Scientist: The target is a NUDIX domain-containing protein from the Terrabacteria group, possibly a single domain of it.

Target sequence: MATYDIALVLLVDPSGAVLLQHRDEHAPASPNQWSLPGGHVEPGETPEEAARRELLEETGLTAGELHPLWSGPRPYEEGFPHTVTVHVFRGTTSARQEDVVLGEGRAMVFVPRDDVLNRELAVSSALVLPLHLNDA

Starting binder: GRYRVAFPDGDTDVELDGLRSGPRVSADARFSTPDPRIARVLVVLLAQPVEDPSRVKVRVRAFLLDANLQPLPYEARDFLIPRAALEQ

A model of the two together, with the target as the first chain:
């Protein structure tokens, strides 16, 4: 059982598509599910710094402005013993699918806005995306 | 479709327009509660196949949120949704 922070990025392209990671079957949380890109906030980082670092590491993309969108406790999930604070940032990009360099997971895909909620989403993404898609 | 969802303080009808053959649907629920901390209820349905191909197991996940859209600690998994979702 651990206590830590994660930072996630809700990155939107000009068409309104959202960048989502398809997590691989060996992911420590939410295997085979889709999630916003991101990861642990490291010692000495702010959550925004972690969001930018994880985005670059996982996708090869850099974000311009990132705006705090949501933060709070990771929703309860049976079998997940850790206490996690989630920080979600929203940004926009002019990047295209061909600019993505997959660094982690099975795929990193700009998913059309109308198809985002049809994916099997990890718990934090399942909470945040429905609440904030219409605020684009 | 329309679904009846039981909350700690009574039943609430939920209108879900986005139910698909895929694994997930989410919607805000209309609700009534005496607990002033609860400002919003977000209901997410996950349809899962079972051995009987004429049936589908529907798991319902509800997020009880305060005015700052923070999940309340005791309701994320302590808030049970009636199996009436199987009607859908």
């Amino acid at each position: 059982m651990a206590t830590y922070d994660i930072a996630l990025v809700l990155l939107v392209d000009p068409s309104g598509a959202v960048l989502l990671q398809h997590r691989d079957e060996h992911a420590p949380a939410s295997p085979n599910q889709w999630s916003l890109p991101g990861g642990h906030v490291e010692p000495g980082e702010t959550p925004e710094e972690a969001a930018r670092r994880e985005l670059l590491e996982e996708t090869g993309l850099t974000a311009g402005e990132l705006h705090p969108l949501w933060s709070g406790p990771r929703p309860y999930e049976e079998g997940f013993p850790h206490t996690v604070t989630v920080h979600v940032f929203r940004g926009t990009t002019s990047a295209r699918q061909e600019d993505v360099v997959l660094g982690e997971g099975r795929a990193m895909v700009f998913v059309p806005r109308d198809d985002v909620l049809n994916r099997e989403l990890a718990v934090s993404s399942a909470l945040v995306l429905p609440l904030h898609l219409n605020d684009a | 479709g329309r679904y009846r969802v039981a909350f700690p303080d009574g039943d609430t009808d939920v209108e879900l327009d986005g139910l698909r053959s895929g694994p997930r649907v989410s919607a805000d629920a209309r609700f009534s509660t005496p607990d002033p901390r609860i400002a919003r209820v977000l209901v997410v349905l996950l349809a899962q196949p079972v051995e009987d191909p004429s049936r589908v197991k529907v798991r319902v996940r509800a997020f009880l949120l305060d005015a700052n859209l923070q999940p309340l600690p005791y309701e994320a998994r302590d808030f049970l949704i009636p199996r009436a979702a199987l009607e859908q």

All structures and binding effects here are computed predictions, not laboratory measurements.

Scientist: The starting binder, our reference, has no reliable placement on the target, so its contacts are unknown. True or false: leucine in place of its strand residue Val41, with glutamate in place of Arg77 on another strand, would favor binding.

Colleague: False; predicted binding is about the same. The variant also lacks a reliable placement, and the reference stays.

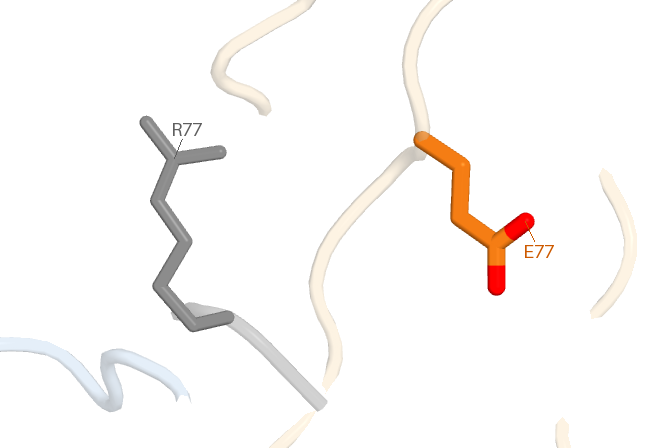
Glutamate (orange) in place of binder Arg77 (gray), with no target residue, blue in these close-ups, near enough to draw. Each close-up shows one of several predicted models, with close polar atoms joined by dashes; the text counts only contacts that most of the models share.

Scientist: Would tryptophan in place of strand residue Arg61 and phenylalanine in place of loop residue Leu69 be worth keeping?

Colleague: No, predicted binding declines. The added aromatic surface yields no dependable pose, so contacts cannot explain why.

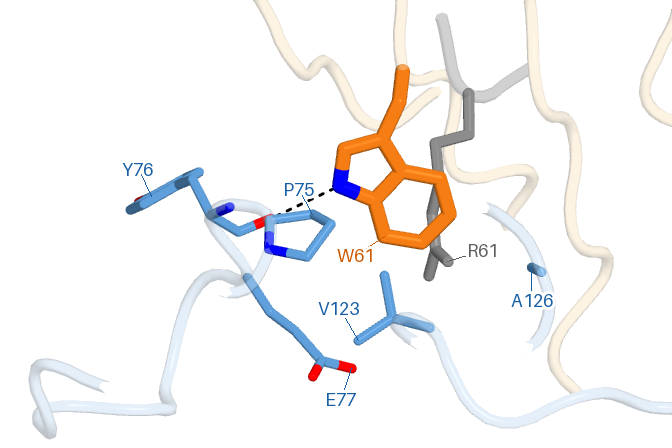
Tryptophan in place of binder Arg61, with target Pro75, Tyr76, Glu77 and Val123.

Scientist: Suppose we put isoleucine in place of both Arg24 and Pro71, two binder loop residues. What would happen?

Colleague: Binding would probably weaken. Both positions become more hydrophobic, but the binder's placement remains uncertain.

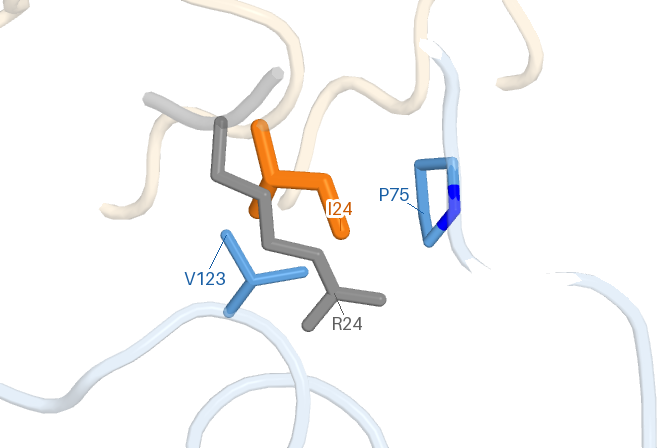
Isoleucine in place of binder Arg24, with target Pro75 and Val123.

Scientist: Is a variant with arginine in place of loop residue Gln70 and glutamate in place of Arg77 a stronger binder?

Colleague: No, it is predicted to be weaker, again without a settled pose. Glu77 appeared earlier in a neutral pair, which casts some suspicion on Arg70.

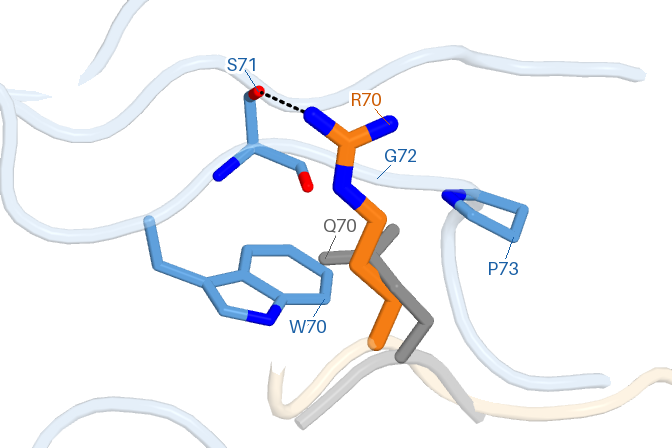
Arginine in place of binder Gln70, with target Trp70, Ser71, Gly72 and Pro73.

Scientist: Is the interaction likely to be reinforced by methionine in place of Pro71 and tyrosine in place of Arg77?

Colleague: No, the predictions have it undermined. Losing proline could loosen the loop, though no trustworthy pose supports that inference.

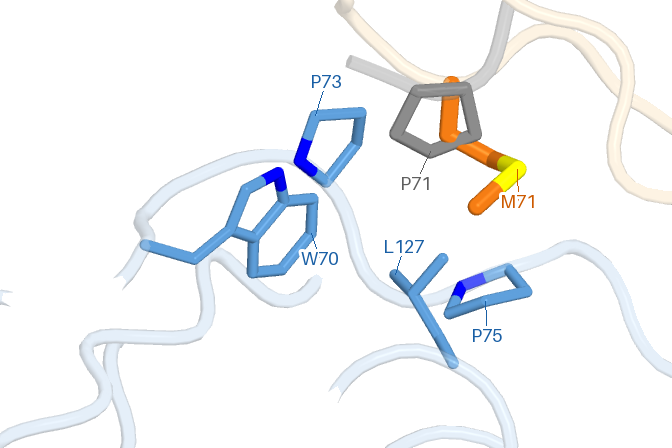
Methionine in place of binder Pro71, with target Trp70, Pro73, Pro75 and Leu127.

Scientist: True or false: alanine in place of loop residue Arg20, with tyrosine in place of Pro71, would favor binding.

Colleague: False; it is predicted to disfavor binding, and the pose stays unresolved. Isoleucine, methionine and tyrosine at 71 have each accompanied a decline, hinting that proline matters, although each had a partner substitution.

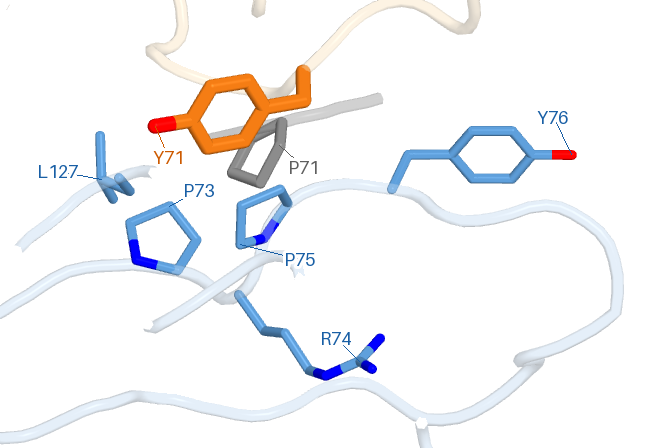
Tyrosine in place of binder Pro71, with target Pro73, Pro75, Tyr76 and Leu127.

Scientist: Would isoleucine in place of Arg61 and aspartate in place of Leu65, on the same strand, be worth adopting?

Colleague: No, computed binding declines. Aspartate generally suits strands poorly, but without a credible pose, the cause is unclear.

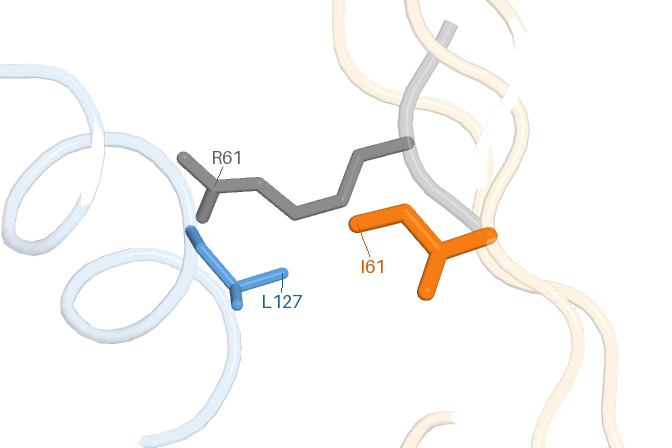
Isoleucine in place of binder Arg61, with target Leu127.

Scientist: Suppose tyrosine in place of Arg77 were introduced alone. What would happen?

Colleague: Probably little change, with placement still uncertain. That points to Met71 as the likelier liability in their earlier pairing. The starting binder remains the reference.

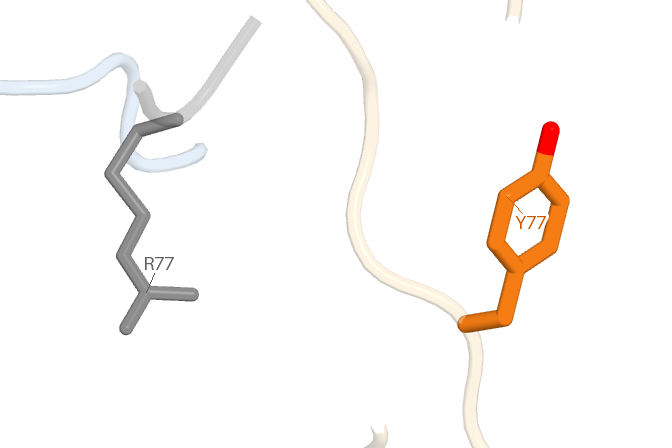
Tyrosine in place of binder Arg77, with no target residue near enough to draw.

Scientist: Is the variant with methionine in place of strand residue Asp9 and serine in place of loop residue Pro23 stronger?

Colleague: Yes, it is predicted to be stronger, and it becomes the reference. A pose now emerges, with Ser23 just grazing target Leu117 and Met9 making no lasting contact. Serine may let the loop adjust, or removing a charge may help; the two cannot be separated.

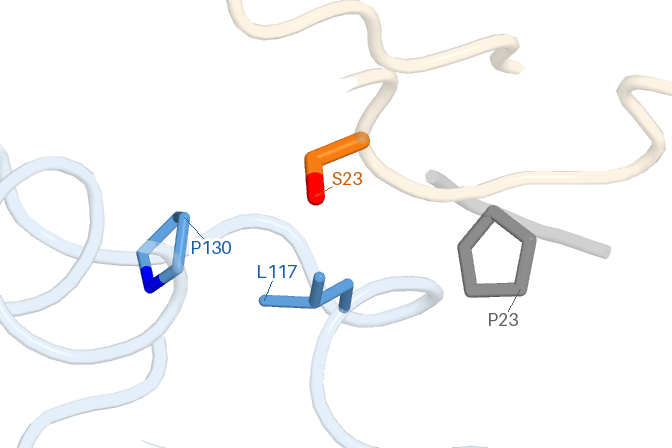
Serine in place of binder Pro23, with target Leu117 and Pro130.

Scientist: Binder Pro8, on the first strand, has no persistent target contact. Is glutamate in its place likely to reinforce the interaction?

Colleague: Yes, predicted binding improves greatly, and this becomes the reference. Glu8 makes no steady contact either, but the interface shifts. Binder Ser23 gains a backbone hydrogen bond to target Asn118, and binder Arg24 settles against target Leu117. Binder Val25 and Leu65 lose contact with target Pro130 and Leu127 respectively, and binder Leu69 loses its backbone hydrogen bond to target Trp70. The benefit is presumably indirect: unlike proline, glutamate has a backbone NH that could help the strand pair.

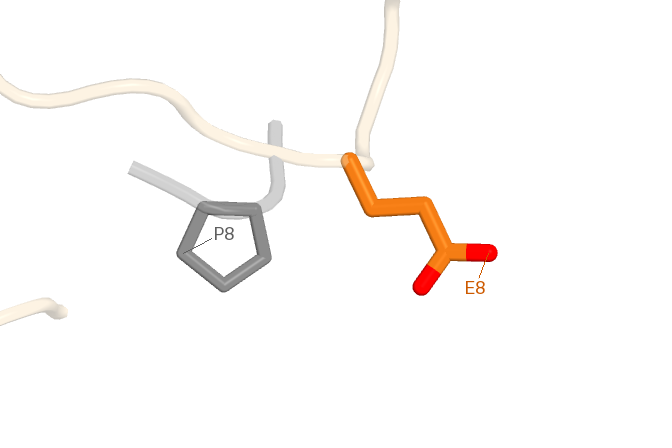
Glutamate in place of binder Pro8, with no target residue near enough to draw.

Scientist: Binder Val41 has no steady target contact, while Arg61 hydrogen-bonds to the backbone of target Leu121. True or false: leucine in place of Val41 and glutamine in place of Arg61 would favor binding.

Colleague: True, according to the predictions, and both carry forward. Gln61 keeps that hydrogen bond, while Leu41 stays out of contact. Binder Arg59 comes to lie against target Glu120, Leu65 and Leu69 recover their lost contacts, and binder Leu42 leaves target Leu131. A shorter, neutral hydrogen-bond donor may fit better at 61, but neither substitution is isolated.

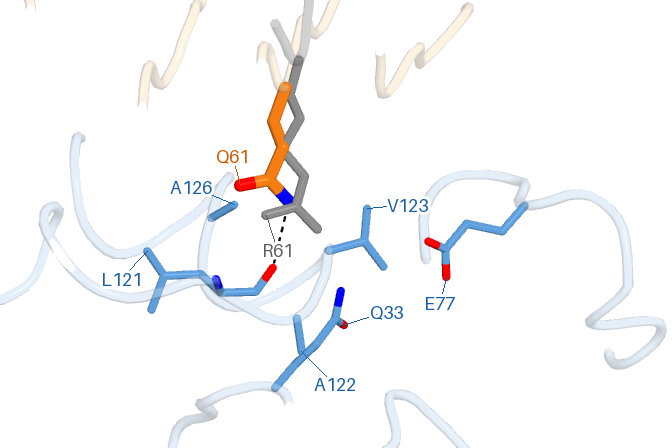
Glutamine in place of binder Arg61, with target Gln33, Glu77, Leu121 and Val123.

Scientist: In a binder loop, Asn68 has no lasting target contact, while Leu69 rests against target Leu131 and makes a backbone hydrogen bond to target Trp70. Would aspartate in place of Asn68 and arginine in place of Leu69 be worth keeping?

Colleague: No, predicted binding declines sharply, and the pose becomes unreliable. A charged arginine plausibly suits that hydrophobic patch poorly, though Asp68 could contribute.

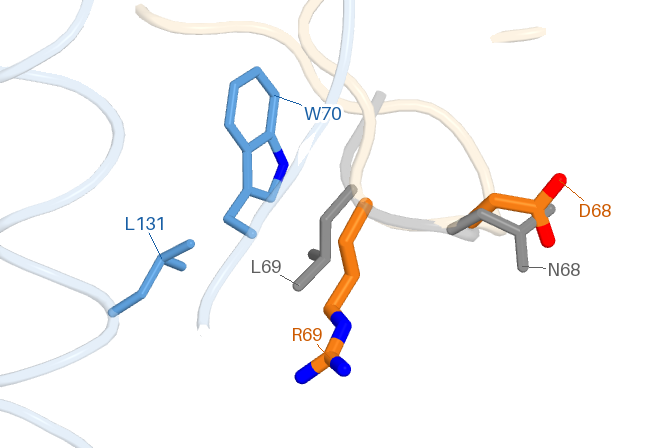
Arginine in place of binder Leu69 and aspartate in place of Asn68, with target Trp70 and Leu131.

Scientist: Binder Ser23 has its backbone bond to target Asn118, and strand residue Arg59 lies against target Glu120, forming a salt bridge. Suppose we introduce proline in place of Ser23 and histidine in place of Arg59?

Colleague: Probably little change in binding, so the reference stays. Pro23 keeps the backbone bond, presumably through its carbonyl, since proline has no NH. His59 still touches Glu120, without the salt bridge.

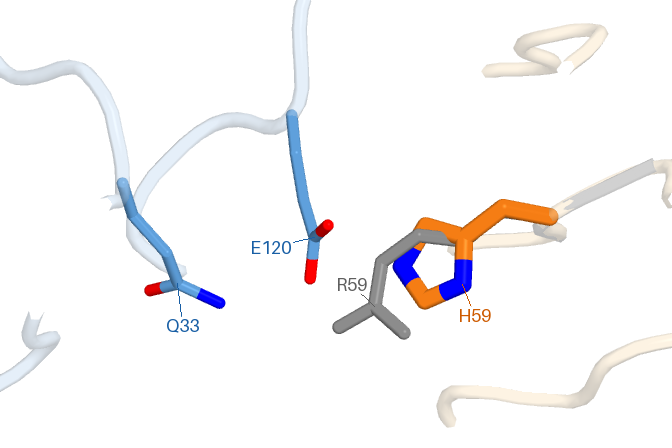
Histidine in place of binder Arg59, with target Gln33 and Glu120.

Scientist: Binder loop residue Glu51 has no steady target contact, and Leu69 still meets target Trp70 and Leu131. Is the variant with serine in place of Glu51 and arginine in place of Leu69 stronger?

Colleague: No, it is predicted to be far weaker and has no dependable pose. Arg69 is common to both large drops, making it the likely cause, though it never appears alone.

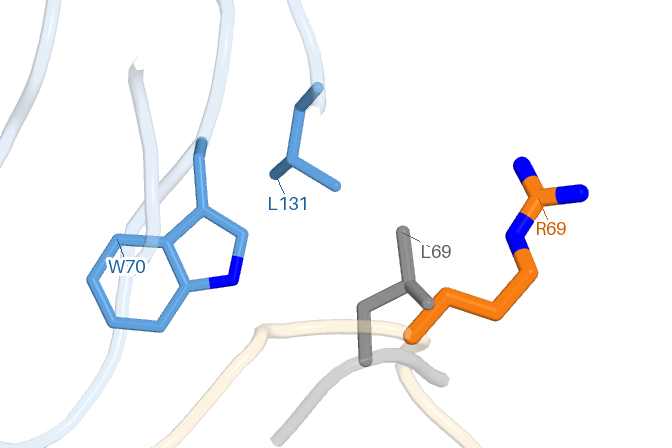
Arginine in place of binder Leu69, with target Trp70 and Leu131.

Scientist: Binder Ser23 bonds to target Asn118 through its backbone, and strand residue Pro73 has no persistent contact. Are aspartate in place of Ser23 and arginine in place of Pro73 likely to reinforce the interaction?

Colleague: Yes, it is predicted to be reinforced, and this is the new reference. Asp23 keeps the backbone bond, and Arg73 makes no steady contact. Binder Leu42 returns to target Leu131, while Leu65 loses target Leu127 and Leu69 loses its bond to target Trp70. These contacts don't clearly explain the gain. Removing another strand proline may help, but Asp23 could equally be responsible.

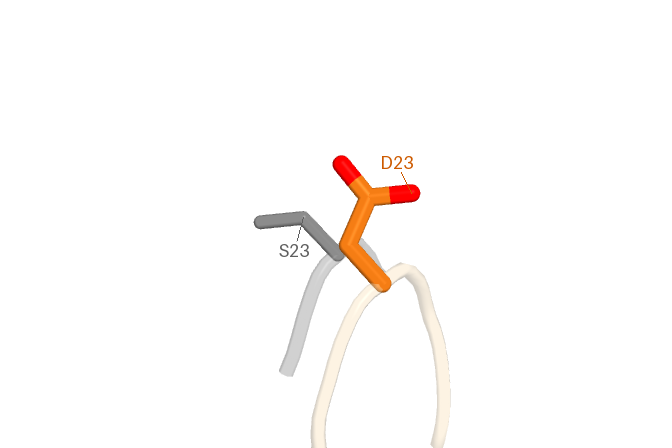
Aspartate in place of binder Ser23, with no target residue near enough to draw.

Scientist: Binder Arg59 retains its contact and salt bridge with target Glu120. True or false: histidine in place of Arg59, alone, would favor binding.

Colleague: False; predicted binding is essentially unaffected, and Arg59 stays. Histidine keeps the contact but loses the salt bridge, suggesting that this charge pair adds little.

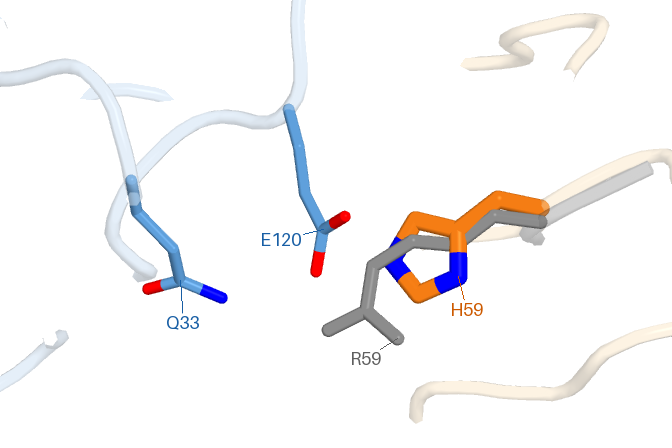
Histidine in place of binder Arg59, with target Gln33 and Glu120.

Scientist: Which design is best overall?

Colleague: The one carrying Glu8, Met9, Asp23, Leu41, Gln61 and Arg73. It is predicted to bind far better than the start, with a confidently modelled interface.

Final binder: GRYRVAFEMGDTDVELDGLRSGDRVSADARFSTPDPRIARLLVVLLAQPVEDPSRVKVRVQAFLLDANLQPLRYEARDFLIPRAALEQ

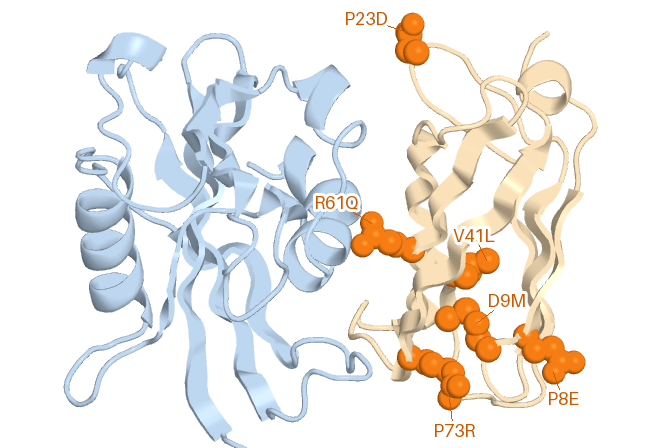
The final complex, with the target pale blue, the binder pale orange and substituted side chains as orange spheres.

Scientist: What does this target want from a binder?

Colleague: The predictions favor hydrophobic side chains over its nonpolar patch. Binder Leu42 covers target Leu127, Pro130 and Leu131, while binder Phe63 meets target Pro75, Val123, Ala126 and Leu127. Binder Pro71 sits against target Trp70, Pro73, Pro75 and Leu127, and binder Tyr74 against target Pro75, Glu77 and Val123. Of these, only position 71 is varied, so the rest are supported by the modelled structure alone.

Along the target loop from Leu117 to Leu121, the predictions favor close contact from binder Arg24 and Leu46, plus hydrogen bonds: binder Gln48 to Glu120, and binder Gln61 to the Leu121 backbone. Binder position 59 accepts arginine or histidine, and position 23 keeps its backbone bond to target Asn118 as serine, proline or aspartate. Elsewhere, binder Gln70 bonds to the backbone of target Ser71.

The predictions argue against arginine at binder position 69 and, more tentatively, against replacing Pro71 or putting arginine at 70. They clearly favor glutamate over proline at binder position 8, where a strand residue seems to matter without touching the target.